Tuning a nanobody against a putative bacterial pterin-4-alpha-carbinolamine dehydratase

The surface this nanobody covers is mostly helical. One stretch lies about a third of the way along the target, a putative bacterial pterin-4-alpha-carbinolamine dehydratase, and the other runs up to its C-terminus. Together they present methionine, phenylalanine and isoleucine side chains, interspersed with polar and acidic ones.

The target sequence is: MSDILDKNEIKENLDSLDGWIIKNNLLYKKFSFKTFMNAFSFMNIIADQSEKVDHHPKIINEYSTVEIELFTHSSSSITDKDFSLAKFIDNIYEEIFS

The starting nanobody, a 125-residue VHH, is: QVQLVESGGGSVQAGGSLRLSCAASGSIGFIILMGWFRQAPGKEREGVAALITPKGKTYYADSVKGRFTVSLDNAKNTVYLQMNSLKPEDTALYYCAAGYTGTDDKLDPSAYDYWGQGTQVTVSA

Here is the predicted structure of the unmutated complex.
């Protein structure tokens, strides 16, 4: 409950990100890679961070693409935890794969 | 399982150059971080240079910036360290390292999962 964001807060956080959208009430982005192995390396790095922060996205991989869906089930909403992980995911994509 | 084999070490006089090679083999498909480290007698292992393999971005310790260059030959699965303008302070055992996951500090040994046996570089005054 303390992590719940109102409509304006979600919009502000979303506007601070590049290419993320709200899809089916989930924070969503699709990523593309040069190779299948790059896509899996990306997912491995996300898995490591998800374990460290105890917050886990839905990850959907098809060949060289990865879709990420973020949501906080305990709050039944998108929270700061989702936006923090989205920023981390963007940073590793830009730093390592883009 | 990944194997890293360094070569190209040797002795040179100050101001000289050496090129180290690190051949990687085995299950290398997930490697995204390659690094060079060095350890002088009685000192801790320190990061020298690193390279992000998918993107090719490089990182250097301040003590070697402008003198050392790390590069990758994907066809040979070989990482190089070109060392120019060598100083006696560069004398150390040089290690190649490889990692599967990134950290904020690419020059920290804890970011790396596999290590070579090392190659000696000796720079005389």
């Amino acid at each position: 409950m303390s992590d719940i964001l109102d409509k304006n807060e979600i919009k502000e956080n979303l506007d601070s990100l590049d290419g993320w959208i709200i899809k089916n009430n989930l924070l969503y982005k699709k990523f593309s890679f040069k190779t299948f192995m790059n896509a899996f390396s990306f997912m491995n790095i996300i898995a490591d961070q998800s374990e460290k922060v105890d917050h886990h996205p839905k990850i959907i991989n098809e060949y060289s693409t990865v879709e990420i869906e973020l949501f906080t089930h305990s709050s039944s909403s998108i929270t700061d935890k989702d936006f923090s992980l989205a920023k981390f995911i963007d940073n590793i994509y830009e730093e390592i794969f883009s | 399982q990944v194997q890293l084999v360094e070569s190209g070490g040797g002795s040179v006089q100050a101001g000289g150059s050496l090129r180290l090679s690190c051949a990687a083999s085995g299950s290398i498909g997930f490697i995204i971080l390659m690094g060079w480290f060095r350890q002088a007698p009685g000192k801790e292992r320190e990061g020298v240079a690193a390279l992000i393999t998918p993107k090719g971005k490089t990182y250097y310790a301040d003590s070697v910036k402008g003198r050392f260059t790390v590069s990758l030959d994907n066809a040979k699965n070989t990482v190089y360290l070109q060392m120019n303008s060598l100083k006696p302070e560069d004398t150390a055992l040089y290690y190649c390292a490889a990692g599967y996951t990134g950290t904020d500090d690419k020059l920290d040994p804890s970011a790396y999962d596999y290590w070579g046996q090392g190659t000696q570089v000796t720079v005389s005054a």

Numbering runs sequentially along each chain and follows no antibody scheme. Every structure here, and every gain or loss in binding, is a computed prediction that no measurement has confirmed.

At the start, the binder's CDR1 rests F30 against target M37 and F40, and I32 against target I45 and I96. In CDR2, I52, P54 and K55 gather around target I96, while in CDR3, K106 forms a salt bridge with target E95. Each round makes one substitution in the binder and compares the result with the incumbent, the best design up to that point.

Round 1. P54Y replaces a CDR2 proline that sits against target I96 and F97. I'd call P54Y a predicted loser for binding the target. The variant has no reliable placement on the surface, so there are no new contacts to read. Tyrosine is much bulkier than proline and frees a backbone that the proline ring restrains, which may upset the fit of the loop.

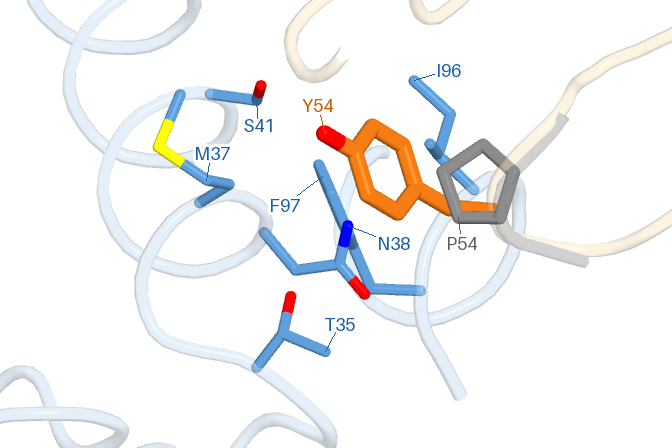
P54Y laid onto the earlier design's pose near target M37, N38, I96 and F97, with the old side chain gray, the new one orange and target residues blue. Throughout, dashed lines are the polar contacts of just the one model drawn; the description keeps to bonds found in a majority of the models.

Round 2. G29Q adds a polar side chain in CDR1, where the glycine only grazes target M37 and S41. The predicted effect of G29Q on binding is negative. How this variant sits on the target is uncertain, and the glycine's faint contacts do not explain the loss.

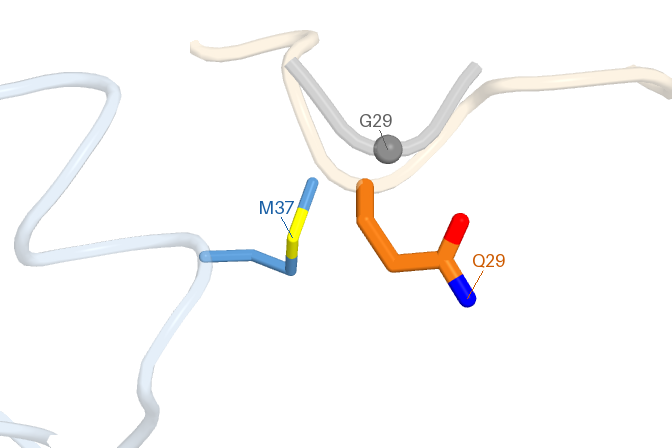
G29Q with target M37.

Round 3. G29Y puts an aromatic ring on the same glycine, beside target M37 and S41. G29Y appears inconsequential for predicted binding, and the incumbent stays. The tyrosine lies against target M37, a natural partner for a ring, but earns nothing overall. Since so large a residue is tolerated, lack of room is unlikely to be glutamine's problem.

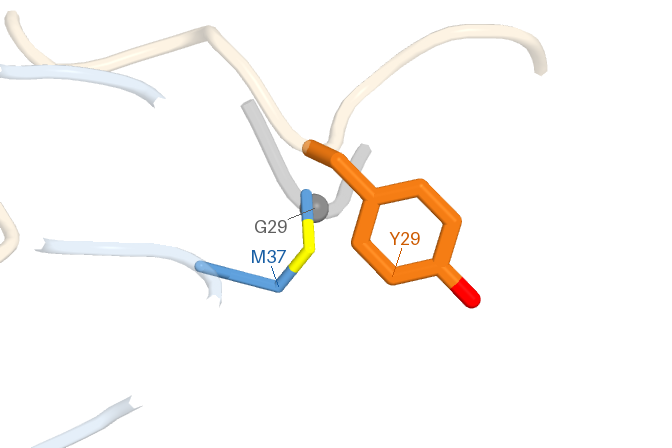
G29Y with target M37.

Round 4. K106P changes the CDR3 lysine that pairs with target E95. Computationally, the binder carrying K106P compares unfavorably with the incumbent. No dependable binding geometry emerges. Proline removes the positive charge and also restricts the backbone, and this substitution cannot tell us which matters more.

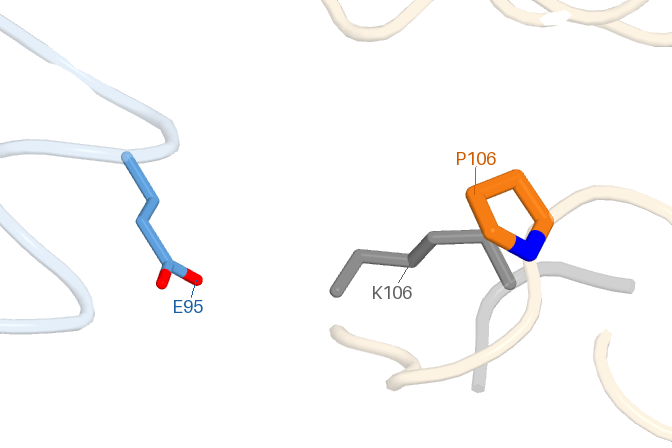
K106P with target E95.

Round 5. P54S returns to the CDR2 proline on target I96 and F97, this time with a small polar residue. I'd call P54S a loser for binding the target, as modelled. Its position on the target is unresolved. With both a large and a small replacement faring worse, I suspect that proline's compact nonpolar ring, or the shape it gives the loop, is what counts.

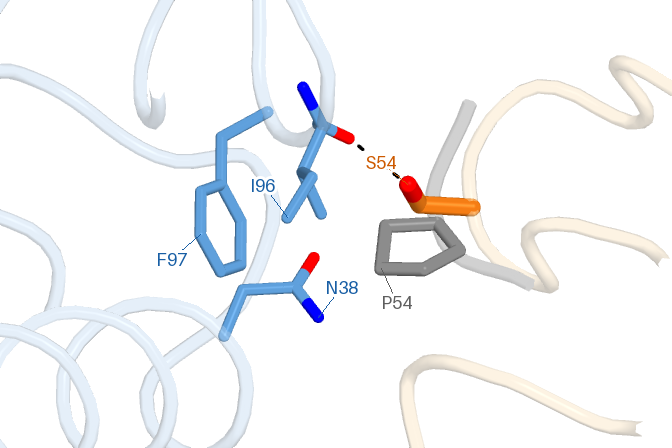
P54S with target N38, I96 and F97.

Round 6. Y59N shortens a CDR2 tyrosine that just brushes target E95. The computed effect of Y59N on binding is neutral, so it is not kept. The asparagine makes no lasting contact with the target, while binder T103 comes to rest against target F88. The tyrosine probably contributes little that can be lost.

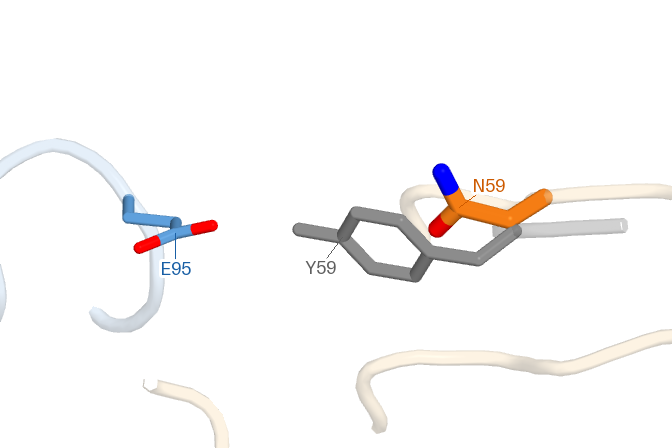
Y59N with target E95.

Round 7. T101V swaps a hydroxyl for a methyl in CDR3, at a threonine in glancing contact with target N44 and I45. T101V appears detrimental to predicted binding. The variant cannot be placed with confidence. The two residues are nearly the same shape, so the hydroxyl may help organize the loop, though the contacts offer no evidence for that.

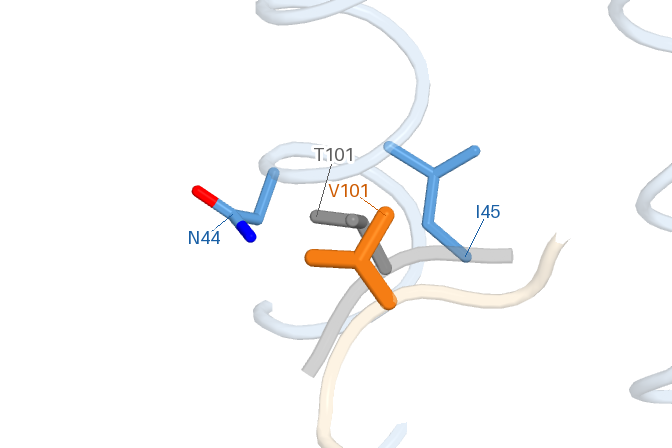
T101V with target N44 and I45.

Round 8. Y59R brings a positive charge to the CDR2 position where tyrosine skims target E95. Computationally, the binder carrying Y59R binds comparably to the incumbent, which stays. The arginine forms no persistent contact with the target. An opposite charge nearby is evidently not enough to secure a salt bridge.

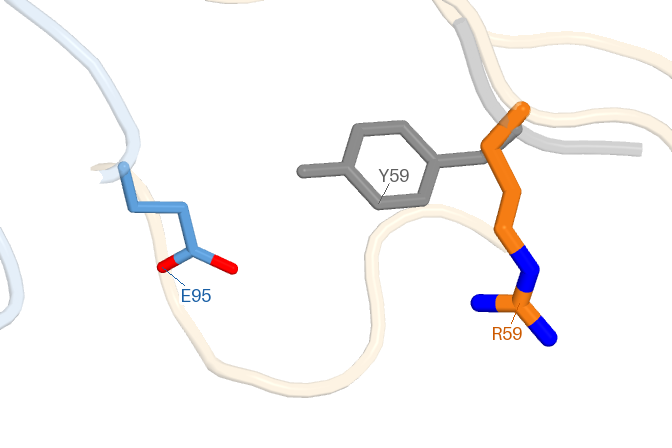
Y59R with target E95.

Round 9. I52F enlarges a CDR2 isoleucine that packs against target I96. I'd call I52F a heavy loser for predicted binding. No trustworthy arrangement of the complex comes out. Both side chains are hydrophobic, so shape is the likely issue: a broad, rigid ring may not fit where the branched isoleucine does.

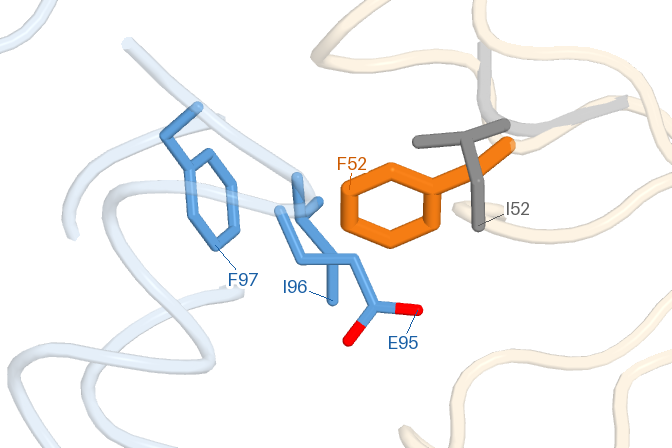
I52F laid onto the earlier design's pose, with target E95, I96 and F97.

Round 10. F30L trades the CDR1 phenylalanine on target M37 and F40 for a smaller aliphatic residue. The predicted effect of F30L on binding is positive, and this design becomes the incumbent. Leucine keeps both contacts, adds packing against target S41, and makes a backbone hydrogen bond to that serine. The slimmer side chain plausibly lets the loop settle closer to the helix while still covering its hydrophobic residues.

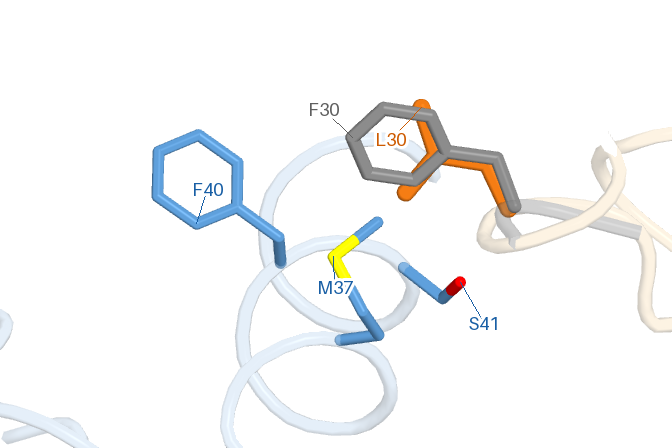
F30L with target M37, F40 and S41.

Round 11. I52F is now made in the design carrying L30, where binder I52 still leans on target I96. I52F appears strongly detrimental to binding in the prediction. Once more the variant lacks a credible docked position. The same result in two backgrounds strengthens the inference that this spot is a poor fit for a ring.

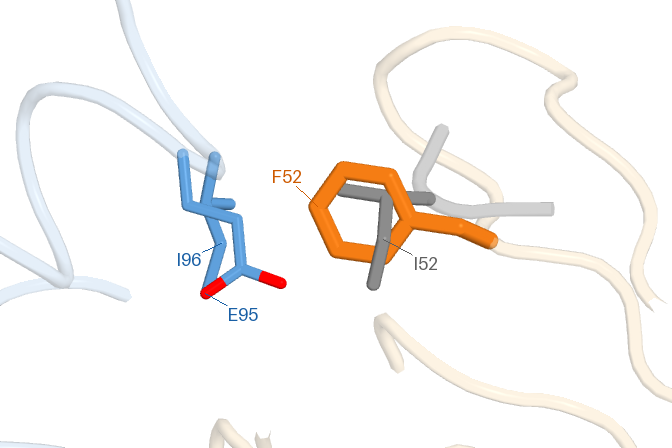
I52F with target E95 and I96.

Round 12. Y59R also meets the new background, in which the CDR2 tyrosine hydrogen-bonds to target E95. Computationally, the binder carrying Y59R is on a par with the incumbent, and it is not adopted. The arginine again has no stable partner on the target. Binder K57 gains a salt bridge with target E95 while binder K106 loses its own, an exchange of lysines that may roughly cancel out.

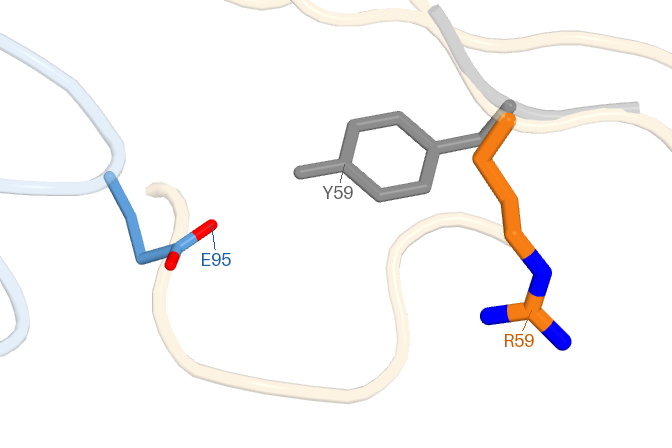
Y59R with target E95.

Round 13. K55N alters a CDR2 lysine that packs on target I96, shares a backbone-to-backbone hydrogen bond with it, and also hydrogen-bonds to the backbone of target E94. I'd call K55N a predicted winner for binding the target, and it joins L30 in the incumbent. The asparagine hydrogen-bonds to the backbone of target E95 and I96 and still packs on I96, while binder K106 adds packing against E95. The end of a helix exposes backbone carbonyls, and a short amide may serve them better than a long, flexible lysine.

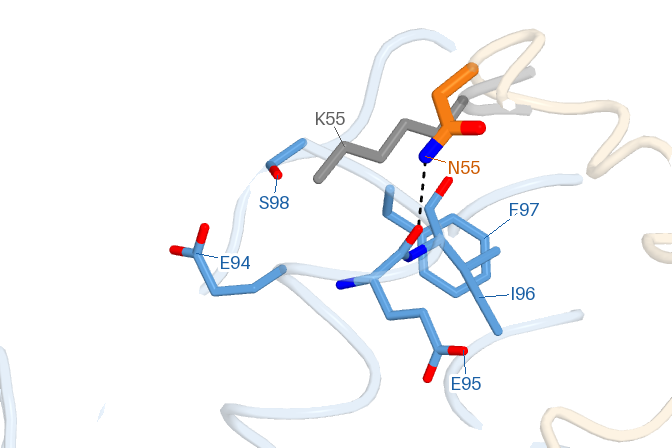
K55N with target E94, E95, I96, F97 and S98.

Round 14. I32V removes one carbon from a CDR1 isoleucine that, in the incumbent, packs on target I96. The modelled effect of I32V on binding is positive, so V32 is carried forward with L30 and N55. Valine touches both target I96 and F97. A smaller residue reaching more of the surface suggests that the extra carbon was holding the loop slightly away from this hydrophobic pair.

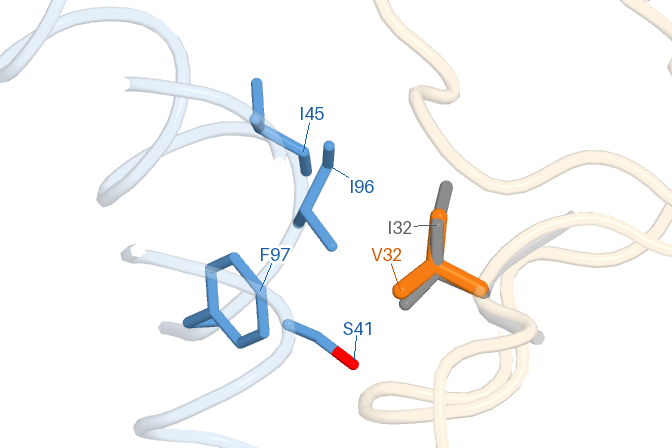
I32V with target S41, I45, I96 and F97.

Round 15. Y100D replaces a CDR3 tyrosine that lightly touches target N44 and I45 with a short acidic residue. Y100D appears detrimental to computed binding, and the tyrosine stays. The aspartate does make a backbone hydrogen bond to target N44. That bond may not repay the loss of the ring, or the cost of putting a negative charge near a surface that already carries several.

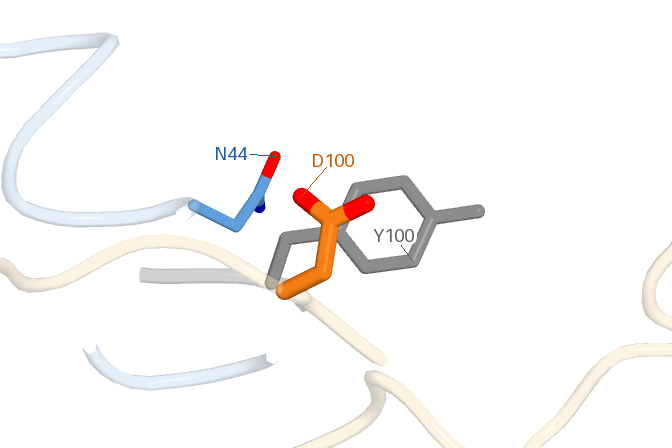
Y100D with target N44.

Round 16. Y59F strips the hydroxyl from the CDR2 tyrosine, whose contact with target E95 is marginal in the current incumbent. Computationally, the binder carrying Y59F binds about as well as the incumbent and does not replace it. The phenylalanine makes no consistent target contact, though binder I52 picks up packing against target E95. With asparagine, arginine and phenylalanine all neutral, position 59 seems peripheral to the interface.

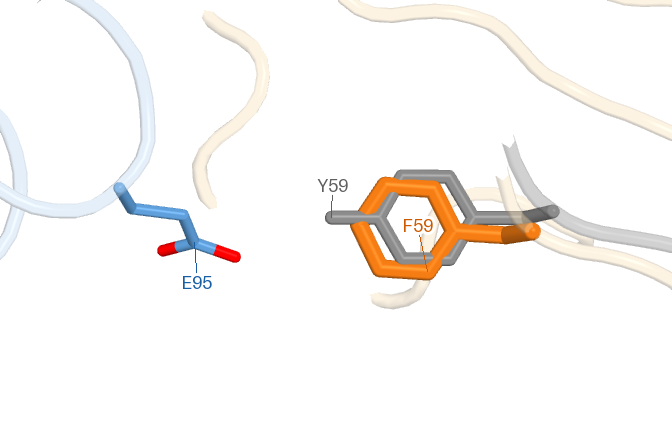
Y59F with target E95.

Round 17. I28T makes a CDR1 residue more polar, at a position where isoleucine has no sustained contact with the target. I'd call I28T neutral for predicted binding, and it is left behind. The threonine does not engage the target either, which probably explains the indifference.

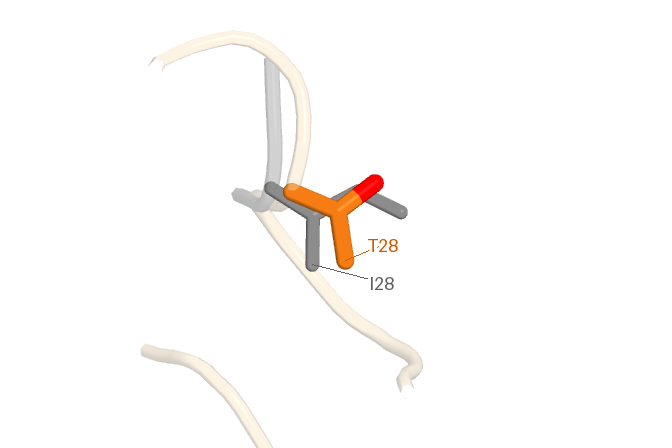
I28T, with no target residue close enough to be drawn.

Round 18. D113R reverses the charge of a CDR3 aspartate that has no regular contact with the target. The predicted effect of D113R on binding is negative, so the incumbent stands. Yet the arginine forms a salt bridge with target D48, and binder Y100 gains packing against target I45, I92 and I96. These contacts do not explain the result. The loop may pay a price to rearrange, but that is conjecture.

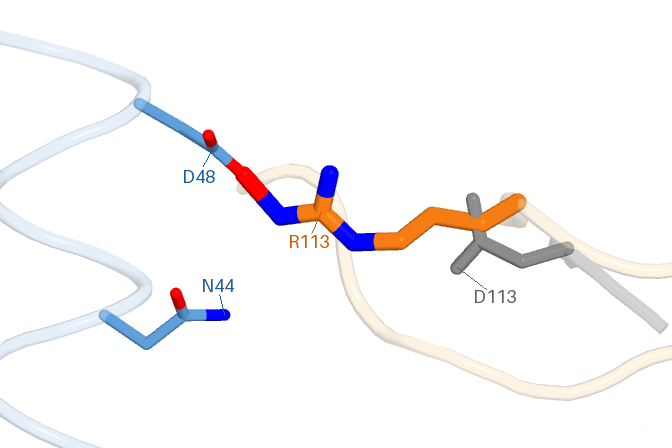
D113R with target N44 and D48.

Round 19. P54L tries an aliphatic side chain in place of the CDR2 proline on target I96 and F97. P54L appears severely detrimental to predicted binding. Leucine packs on target N38 and F97 but no longer on I96, and binder L30 loses its backbone hydrogen bond to target S41. The change seems to shift the binder enough to disturb CDR1. Aromatic, polar and aliphatic replacements all fare worse here, which points to proline's particular geometry.

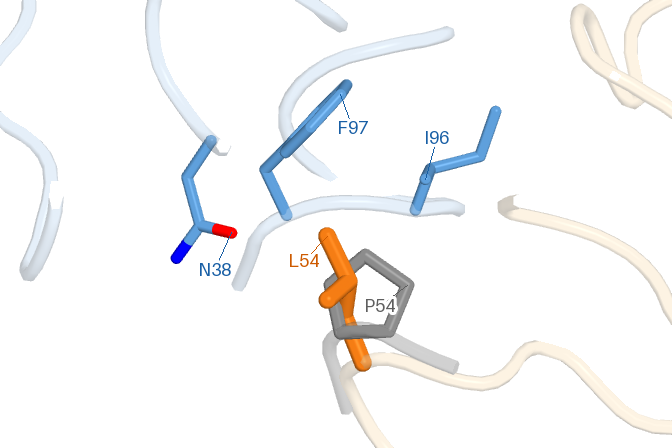
P54L with target N38, I96 and F97.

The best design overall is the incumbent from round 14, carrying F30L, I32V and K55N. It is predicted to bind far better than the starting nanobody, although confidence in its modelled interface is only moderate.

Its sequence is: QVQLVESGGGSVQAGGSLRLSCAASGSIGLIVLMGWFRQAPGKEREGVAALITPNGKTYYADSVKGRFTVSLDNAKNTVYLQMNSLKPEDTALYYCAAGYTGTDDKLDPSAYDYWGQGTQVTVSA

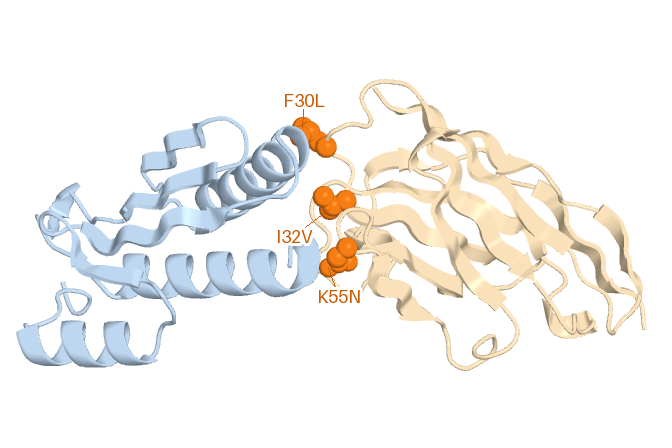
The whole final complex, with the target pale blue, the binder pale orange and the side chains that differ from the start shown as orange spheres.

So what does this target want from a binder? The predictions favor close, compact cover of two hydrophobic patches. On target M37 and F40, leucine at binder position 30 does better than phenylalanine and adds a backbone hydrogen bond to target S41. Target I96 is the hub of the other patch, touched by binder V32, I52, P54 and N55, with V32 and P54 also reaching target F97. The favored choices are valine at 32, isoleucine at 52 and proline at 54.

Around that core, the predictions favor hydrogen bonds to the backbone at the end of the target's C-terminal helix. Binder N55 bonds there to target E95 and I96, and binder K57 to target E94 and E95. From CDR3, K106 supplies a salt bridge to target E95 and T103 rests on target F88. Positions 57 and 103 are never varied, so their preferences remain open.

The predictions weigh most heavily against phenylalanine at binder position 52 and leucine at 54. They also disfavor tyrosine or serine at 54, glutamine at 29, and each of the CDR3 substitutions Y100D, T101V, K106P and D113R. The changes tried at 28 and 59 make little difference. An extra contact is no guarantee of progress on this surface, and all three predicted gains come from a smaller side chain at a position that already touches the target.